# Minibinder design against a Micromonospora DUF6188 family protein

Target sequence: MSIREPKRGGNHVVVWAAARQIRILGDDLEDPGKHGSMTERVEPTGLIEQTVKWLLPVGDGVVTQLRMDFAFTLIVESWIEIRIETEFSYGAPGAENRFDPSTSVGLAPVLDRHQAQITAGEIRKDGRLTLTFADDAVLVVEPDDQYEAFTVTSLPPPGFRGFRFVAVPGGGLAHWVAERRQ

Starting minibinder: MEEIPYEEALEIFEEAKEEGRPILTLHHKNPDEYIRLVPMDDGRYLVIERSGDDERAFLVDDLEELPRR

Co-folded model of the target and the binder:
């Protein structure tokens, strides 16, 4: 607090954002789950990390639930929750429209995603979310300068570890893997 | 805050991964830049920071020790 900040090039703003995200997520990290034996492998998250993005374990899953409050939320097969809090684009490629989750009536065209099959879910490390559906529709959430544009949270089935993503305001991505369950 | 050799931190990190400890990663919009944090048995946190070609690691007692500044 009273420490004079040393000047550093590069990632000074990112370090500030990281410290805040770590403090917010620190309470979630205090899950007292048990440590397993050291016998074999750690339970999977289902995530695949690539150089610039993460692939979500949505496979050919079905959107089984939509929720609308001040955000727009999609639930995939009861175990992946995708919550969108800012404007997003949705539609057929080349024909996408913009939608604001804070206006429930304006979301009517997106309600046809209930029971739609997802073929891909990707989160770029700069904070962009892309969902692709079997009918070729695409939903994209870009980073927002002021708000956490989206959150993706796993509700893992037995044998999987939990994970969470939060889009960092201004770009970037916070990612959390929960402690191993017994 | 104690800075430790990066190679030593990598060994600790790999062990923590194999033990199934929680891992927090914060990606910068530039994907070559990130911070990773792992809680350790002694109540400290291992912090691994990458910024371009600069790779540093720390053991911190309190998350408030992380530079805000």
């Amino acid at each position: 607090m009273s420490i004079r900040e040393p000047k550093r090039g590069g990632n000074h703003v990112v370090v500030w954002a990281a410290a805040r995200q770590i403090r917010i997520l620190g309470d979630d990290l205090e899950d007292p789950g048990k440590h397993g034996s050291m016998t074999e492998r750690v339970e999977p998250t289902g995530l695949i990390e690539q150089t610039v993005k993460w692939l979500l374990p949505v496979g050919d899953g079905v959107v089984t639930q939509l929720r609308m409050d001040f955000a727009f939320t999609l639930i995939v097969e009861s175990w992946i929750e995708i919550r969108i809090e800012t404007e997003f684009s949705y539609g057929a490629p080349g024909a996408e429209n913009r939608f604001d989750p804070s206006t429930s009536v304006g979301l009517a065209p997106v309600l046809d995603r209930h029971q739609a099959q997802i073929t891909a879910g990707e989160i770029r490390k700069d904070g962009r979310l892309t969902l692709t559906f079997a009918d070729d529709a695409v939903l994209v959430v870009e980073p927002d300068d002021q708000y956490e544009a989206f959150t993706v949270t796993s509700l893992p089935p037995p044998g999987f570890r939990g994970f969470r993503f939060v889009a960092v305001p201004g770009g970037g991505l916070a990612h959390w893997v929960a402690e191993r369950r017994q | 805050m104690e800075e430790i050799p990066y190679e030593e931190a990598l060994e600790i990190f790999e062990e923590a991964k194999e033990e199934g400890r929680p891992i927090l990663t914060l990606h910068h919009k530039n994907p070559d830049e990130y911070i990773r944090l792992v809680p350790m048995d002694d109540g400290r946190y291992l912090v691994i920071e990458r910024s371009g070609d600069d790779e540093r690691a720390f053991l911190v007692d309190d998350l408030e020790e992380l530079p805000r500044r």

All structures and binding effects described here are computed, and confirming them would take experiments.

## Trial 1: H27L, K29D, R68L

In the starting design, the first baseline, binder H27 on strand 1 hydrogen-bonds to target W54, lies against K125 and pairs its backbone with L173. The binder's loop residue K29 touches target D126 and G171, and its R68 rests on target W16.

The variant is predicted to bind far worse, and the model cannot place it reliably. Leucine has no side-chain hydrogen bond to offer W54, and aspartate would put a negative charge beside target D126. Either could contribute, as could the change at 68.

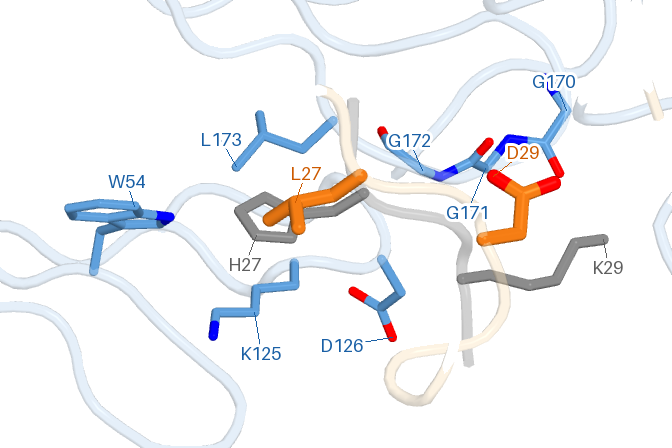
H27L and K29D near target W54, K125, D126 and L173, with old side chains gray, new ones orange and target residues blue. Only one of the repeated predictions is pictured each time, with dashes for its possible hydrogen bonds; a bond that most other predictions lack is treated as absent in the text.

## Trial 2: H27S, L63F

Binder H27, the partner of target W54, K125 and L173, becomes a small serine. Binder L63, a loop residue lying against target I22, becomes phenylalanine.

Predicted affinity falls sharply, and no dependable complex emerges. Serine is probably too short to replace the ring's contacts, though the bulkier residue at 63 may also interfere.

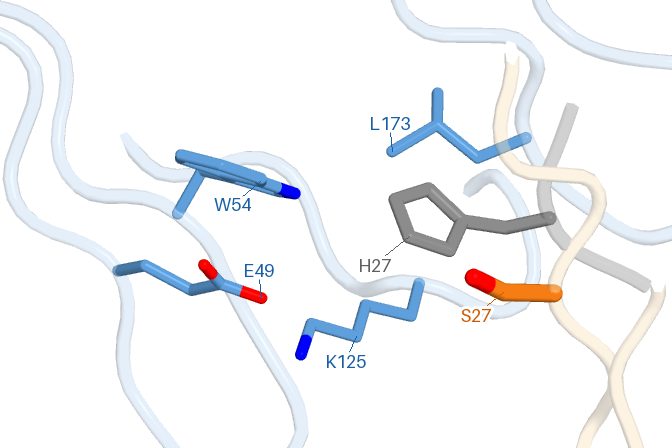
H27S with target E49, W54, K125 and L173.

## Trial 3: K17Y, E64Q

Binder K17, in helix 1, only grazes target V42. Binder E64, in a loop, forms a salt bridge with target R23.

The design is predicted to bind better, and both substitutions enter the baseline. The binder shifts, with Y17 lying against target V42 and R161 and hydrogen-bonding to the backbone of E43. Its own backbone bonds to R161, while Q64 has no lasting contact. The tyrosine is the likelier source of the gain, since it offers a broad ring and removes a positive charge near an arginine, but it is not tested alone.

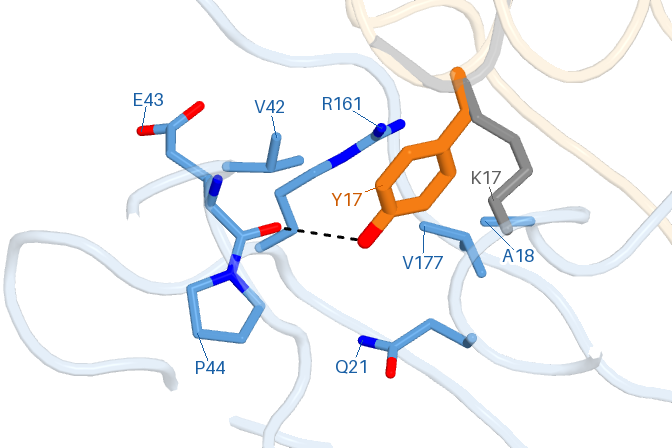
K17Y among target V42, E43, P44, R161 and V177.

## Trial 4: R36M, Y45F

Binder R36, on strand 2, makes a salt bridge with target E49. Binder Y45, on strand 3, touches target I3.

The predicted effect is strongly negative, and the binding mode becomes uncertain. Methionine removes the charge and phenylalanine removes a hydroxyl. Either loss might affect the interface or the binder's own sheet.

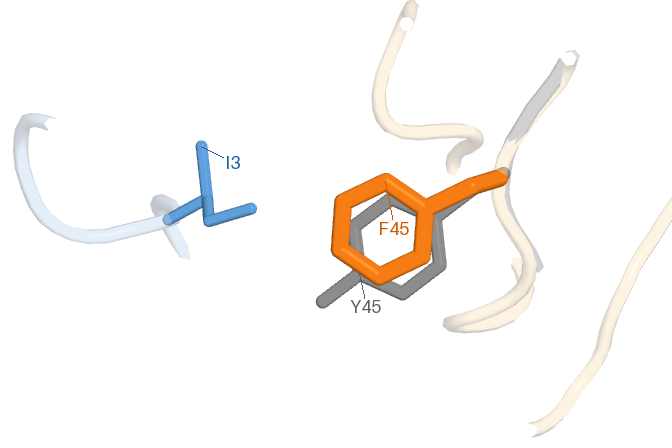
Y45F beside target I3.

## Trial 5: I23T, H27Y, H28L

Binder I23 pairs its backbone with target V177, and H27 contacts target W54, K125 and L173. The neighboring binder loop residue H28 brushes target K125 and G172.

This combination is far inferior by the score. Y27 keeps the histidine's contacts and adds a hydrogen bond to target E49, while L28 stays marginal. However, the binder moves, T23 loses its pairing with V177, and binder residues 18 to 20 lose their backbone bonds to target R180. Loosening that end of the interface probably outweighs the gains, which include binder I35 and P39 reaching target V15 and I22.

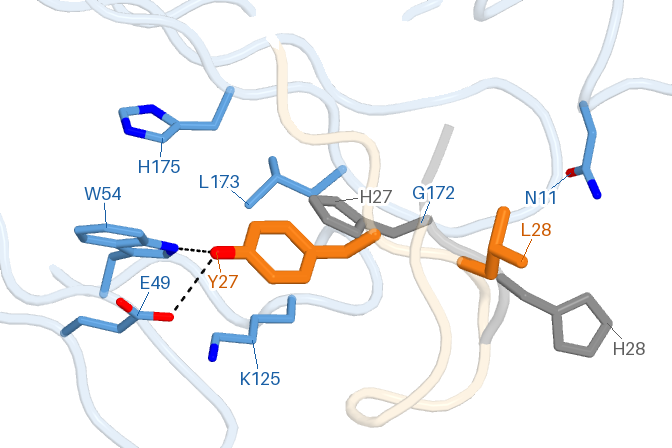
H27Y and H28L near target N11, E49, W54, K125 and L173.

## Trial 6: L24F, V38K

Binder L24, on strand 1, sits against target W176. Binder V38, on strand 2, has no regular target partner.

Predicted affinity falls. F24 reaches target A18, Q21, I22 and A174 as well as W176, and K38 stays clear of the target. The binder shifts, and its E18 and E19 lose their backbone bonds to target R180. The ring may be too bulky to fit without displacing the binder.

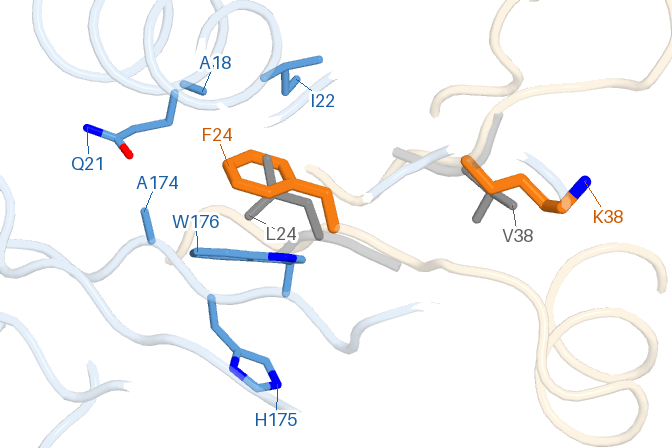
L24F and V38K, with target A18, Q21, I22, A174 and W176.

## Trial 7: I23T, L24A

Both substitutions shrink side chains on binder strand 1, where I23 pairs with target V177 and L24 touches target W176.

The predicted effect is positive, and the pair is carried forward. T23 keeps the backbone bond, and A24 touches target I22 and W176. As the binder resettles, its Y17 reaches target V177 and its I35 reaches target V15, although its E18 loses the bond to target R180. Less bulk may let the strand seat more comfortably, with threonine retaining the β-branching that suits a sheet.

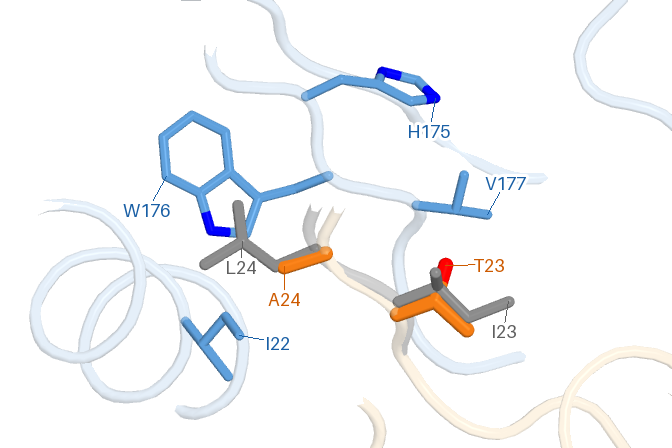
L24A and I23T beside target I22, H175, W176 and V177.

## Trial 8: H27Y, H28L

Two substitutions from trial 5 return on the new baseline. Binder H27 still meets target W54, K125 and L173, while H28 only skims target N11, K125 and G172.

The variant is predicted to bind much worse. Y27 again adds a hydrogen bond to target E49, and L28 makes little contact. Binder G20 and R21 lose their backbone bonds to target R161, and binder L26 leaves target V15. As in trial 5, a local gain seems to come at the expense of the loop before strand 1.

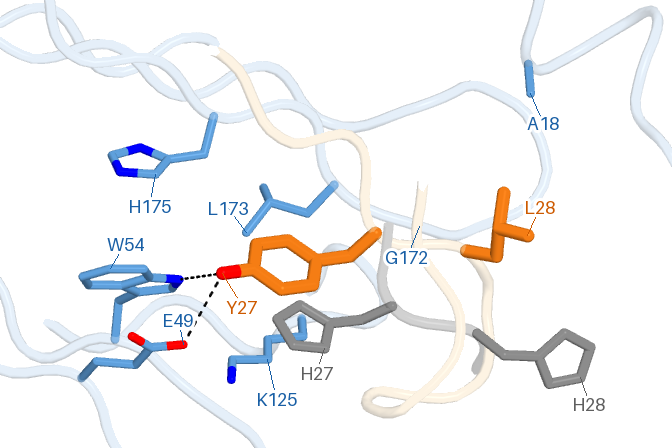
H27Y and H28L with target E49, W54, K125, G172 and L173.

## Trial 9: H27Y, M40R

This time binder H28 is kept while H27, bonded to target W54, becomes tyrosine. Binder M40, on strand 2, has no persistent target contact.

Predicted affinity drops steeply, with no reliable placement of the binder. The contacts cannot show whether the larger ring or the added charge is responsible.

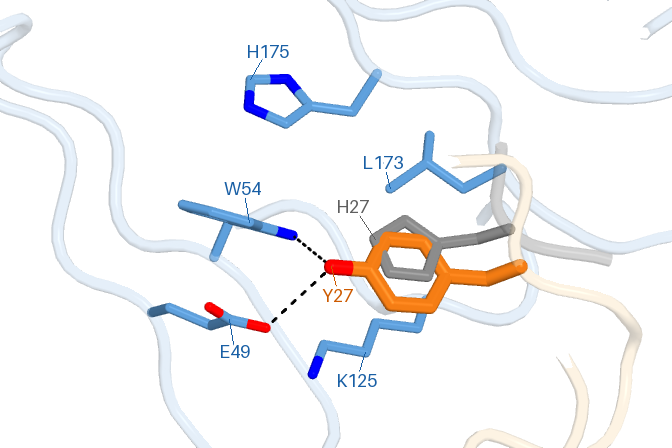
H27Y near target E49, W54, K125, L173 and H175.

## Trial 10: E18D, A24L, E33N

Binder E18, in helix 1, lightly touches target V42 and R180, and binder E33, on strand 2, grazes target N11. Binder A24, against target I22 and W176, reverts to leucine.

The result is inferior by the score. D18 and N33 make no lasting contacts, while L24 adds target A18 to its partners. As in trial 6, more hydrophobic contact at 24 brings no net benefit, though aspartate's poor helix propensity at 18 could also explain the decline.

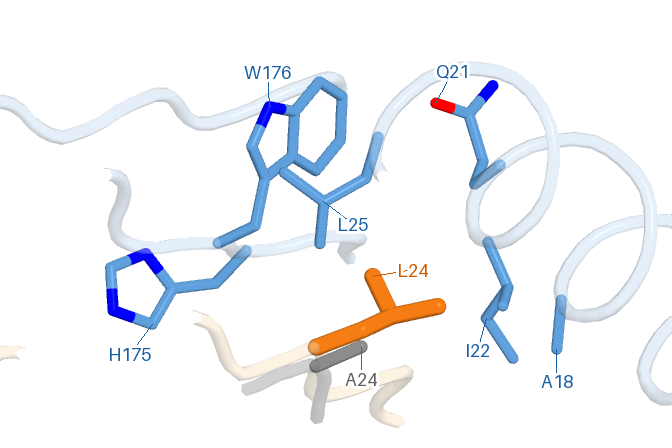
A24L among target A18, Q21, I22, L25 and W176.

## Trial 11: P22A, T23R, Q64E

Binder P22, just before strand 1, rests on target E179, and T23 pairs with target V177. Binder Q64 touches target W16 in this baseline.

The design is predicted to bind far worse. All the new residues keep those contacts, but binder E19, G20 and R36 lose their bonds to target R180, R161 and E49, respectively. Proline may help hold the loop in shape, and arginine at 23 could be unwelcome near target R161.

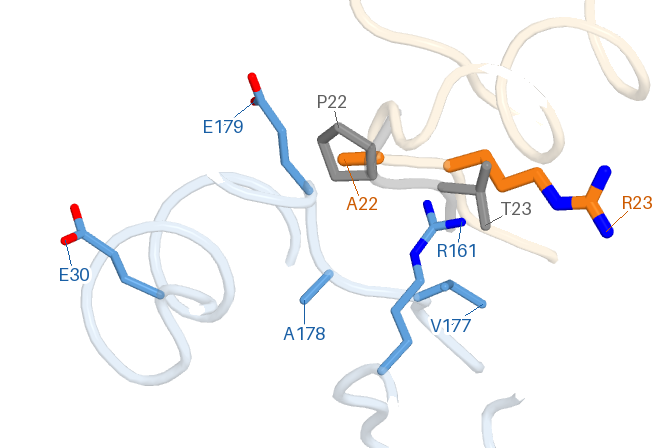
P22A and T23R near target R161, V177, A178 and E179.

## Trial 12: Y17M, E18D, A24N

Binder Y17 lies against target R161 and V177, with a backbone bond to R161. Binder E18 brushes target V42 and R180, and binder A24 touches target I22 and W176.

The predicted effect is large and negative. N24 keeps its partners and D18 makes only glancing contacts, but M17 hardly reaches R161. Binder G20 also loses its bond to that arginine, and binder I35 and Q64 leave target V15 and W16. This suggests that the ring at 17 supports the nearby loop, although the other substitutions may share the blame.

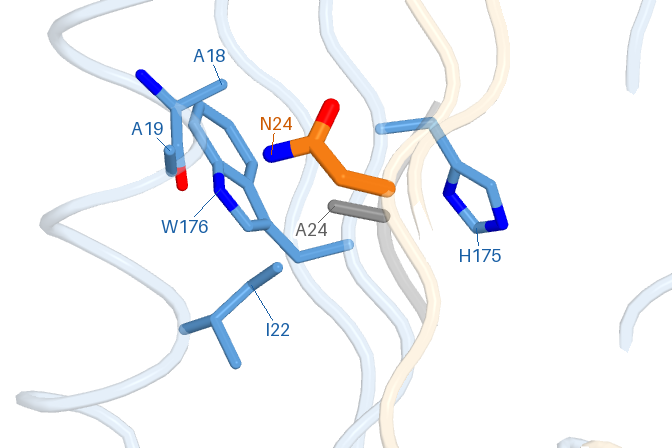
A24N beside target A18, A19, I22, H175 and W176.

## Trial 13: H27Y, E33D

Tyrosine again replaces binder H27 at target W54, K125 and L173. Binder E33, in faint contact with target N11, is shortened to aspartate.

The variant is markedly inferior by the score and has no well-defined binding mode. Aspartate generally suits strands poorly, but the contacts offer no explanation.

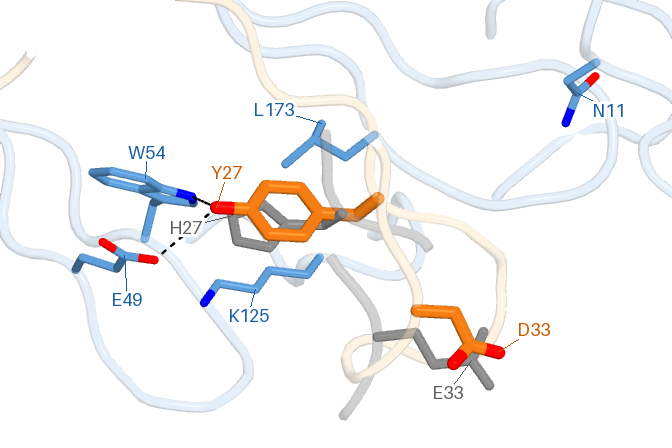
H27Y and E33D with target N11, E49, W54, K125 and L173.

## Trial 14: A24Q, H27Y, L37W

Binder A24 touches target I22 and W176, and binder H27 meets target W54, K125 and L173. Binder L37, on strand 2, also lies against target I22.

Predicted affinity rises, and all three substitutions join the baseline. Q24 rests on W176, Y27 keeps the histidine's contacts, and W37 has no consistent target partner. The binder shifts so that its Y17 hydrogen-bonds to target E43 and lies against P44, and its E18 regains the backbone bond to target R180. Binder L26 and I35 leave target V14 and V15, and binder R36 loses its salt bridge to target E49.

The gain probably comes from a better seating of helix 1. Every earlier variant with H27Y fared poorly, so its effect may depend on Q24 or W37, but none of the three is isolated.

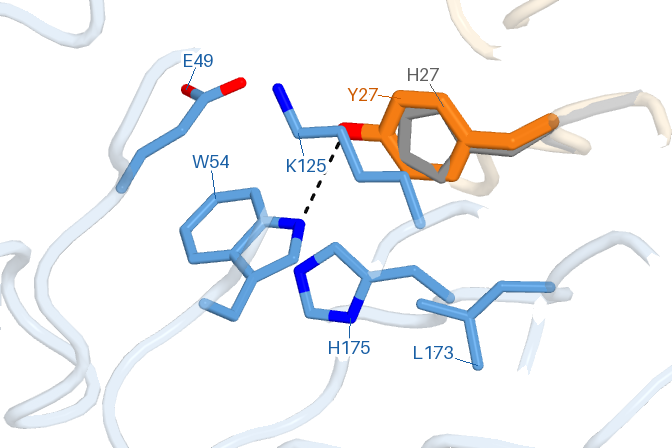
H27Y among target E49, W54, K125, L173 and H175.

## Trial 15: E7Q, E18D

Both positions are in binder helix 1. E7 makes no regular contact, and the backbone of E18 bonds to target R180.

The variant is predicted to bind much worse, and its position on the target is unresolved. Aspartate could make the same backbone bond but may weaken the helix end. Every variant containing E18D has lost ground, always alongside other substitutions.

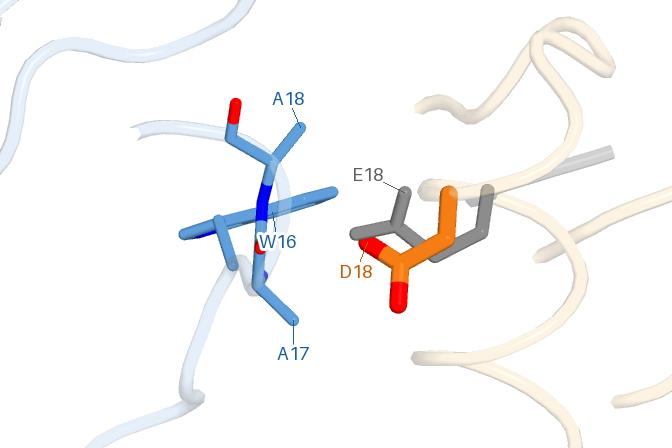
E18D with target W16, A17 and A18.

## Trial 16: L10I, E55Y

Neither binder L10, in helix 1, nor binder E55, on strand 4, has a lasting target contact.

Predicted affinity is essentially unchanged, so the baseline stays. I10 grazes target I3 and Y55 remains free. In a shifted pose, binder E14 and E18 form salt bridges with target R20, and binder Y27 bonds to target E49, evidently without net benefit.

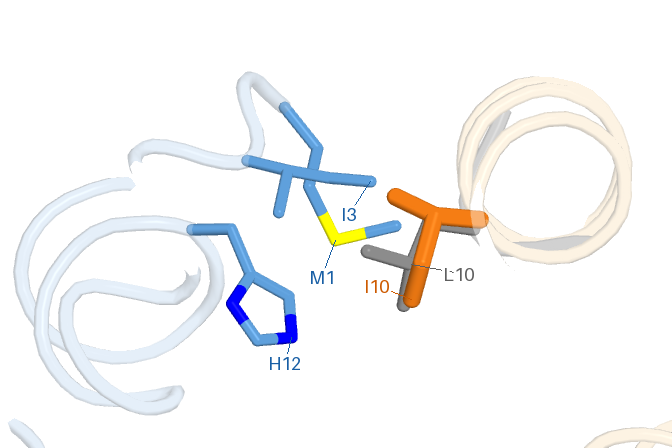
L10I near target M1, I3 and H12.

## Trial 17: Y6N, Y17E, E55D

Binder Y17 bonds to target E43 and R161 and lies against P44, R161 and V177. Binder Y6, in helix 1, and E55 have no regular target partners.

The predicted effect is strongly negative. The binder moves, and although its Y27 bonds to target E49, its E17 only skims target V42 and R161. N6 and D55 make no lasting contacts. A charge complementary to R161 apparently cannot replace the ring, though the other substitutions might also disturb the fold.

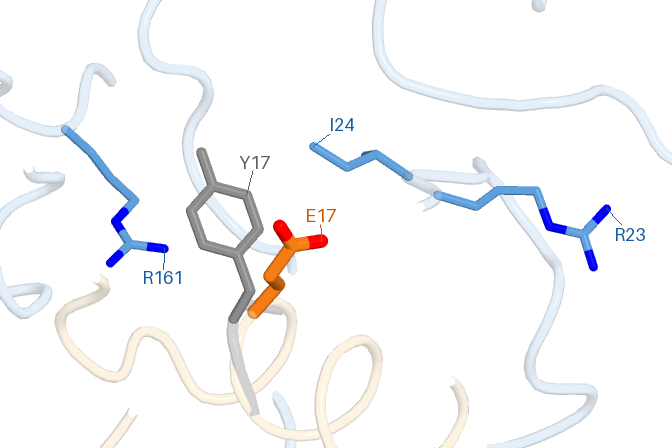
Y17E with target R23, I24 and R161.

## Trial 18: E7W, E55H

Binder E7 and E55, neither in sustained contact with the target, both trade a negative charge for a ring.

Predicted affinity falls a long way, and the model finds no convincing complex. The contacts do not explain this.

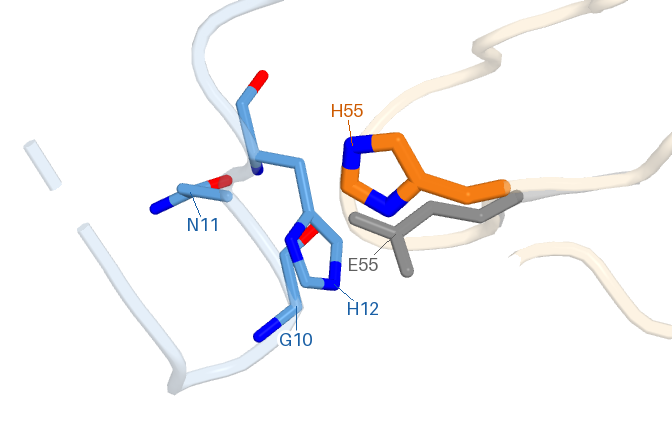
E55H near target G10, N11 and H12.

## The best design

The design from trial 14 is the best overall and is predicted to bind far better than the start, with a confidently modelled interface. Relative to the start, it carries K17Y, I23T, L24Q, H27Y, L37W and E64Q.

Final sequence: MEEIPYEEALEIFEEAYEEGRPTQTLYHKNPDEYIRWVPMDDGRYLVIERSGDDERAFLVDDLQELPRR

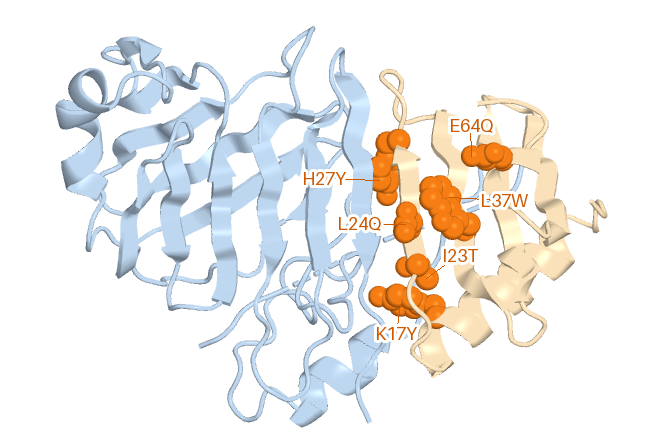
The final complex, with the target pale blue, the binder pale orange and side chains that differ from the start as orange spheres.

## What the predictions favor

The predictions favor a binder strand that extends the target's sheet, with binder positions 23, 25 and 27 pairing through their backbones with target V177, H175 and L173. Threonine suits 23, and L26 rests on target A174. At 24, facing target W176, the improved designs carry alanine or glutamine, while variants introducing phenylalanine, leucine or asparagine do worse. Position 27 appears to need a ring that can hydrogen-bond to target W54 and lie against K125. Histidine serves, and tyrosine succeeds only together with Q24 and W37.

At the strand's other end, the predictions favor tyrosine at binder 17, against target E43, P44, R161 and V177. The backbone of binder residues 18 to 21 should stay bonded to target R161 and R180, with binder P22 on target E179.

Changes to treat with caution include removing the ring at 17 or 27, placing aspartate at 18, and adding contacts at the cost of those backbone bonds. Because every trial combines substitutions, these preferences for individual positions remain inferences.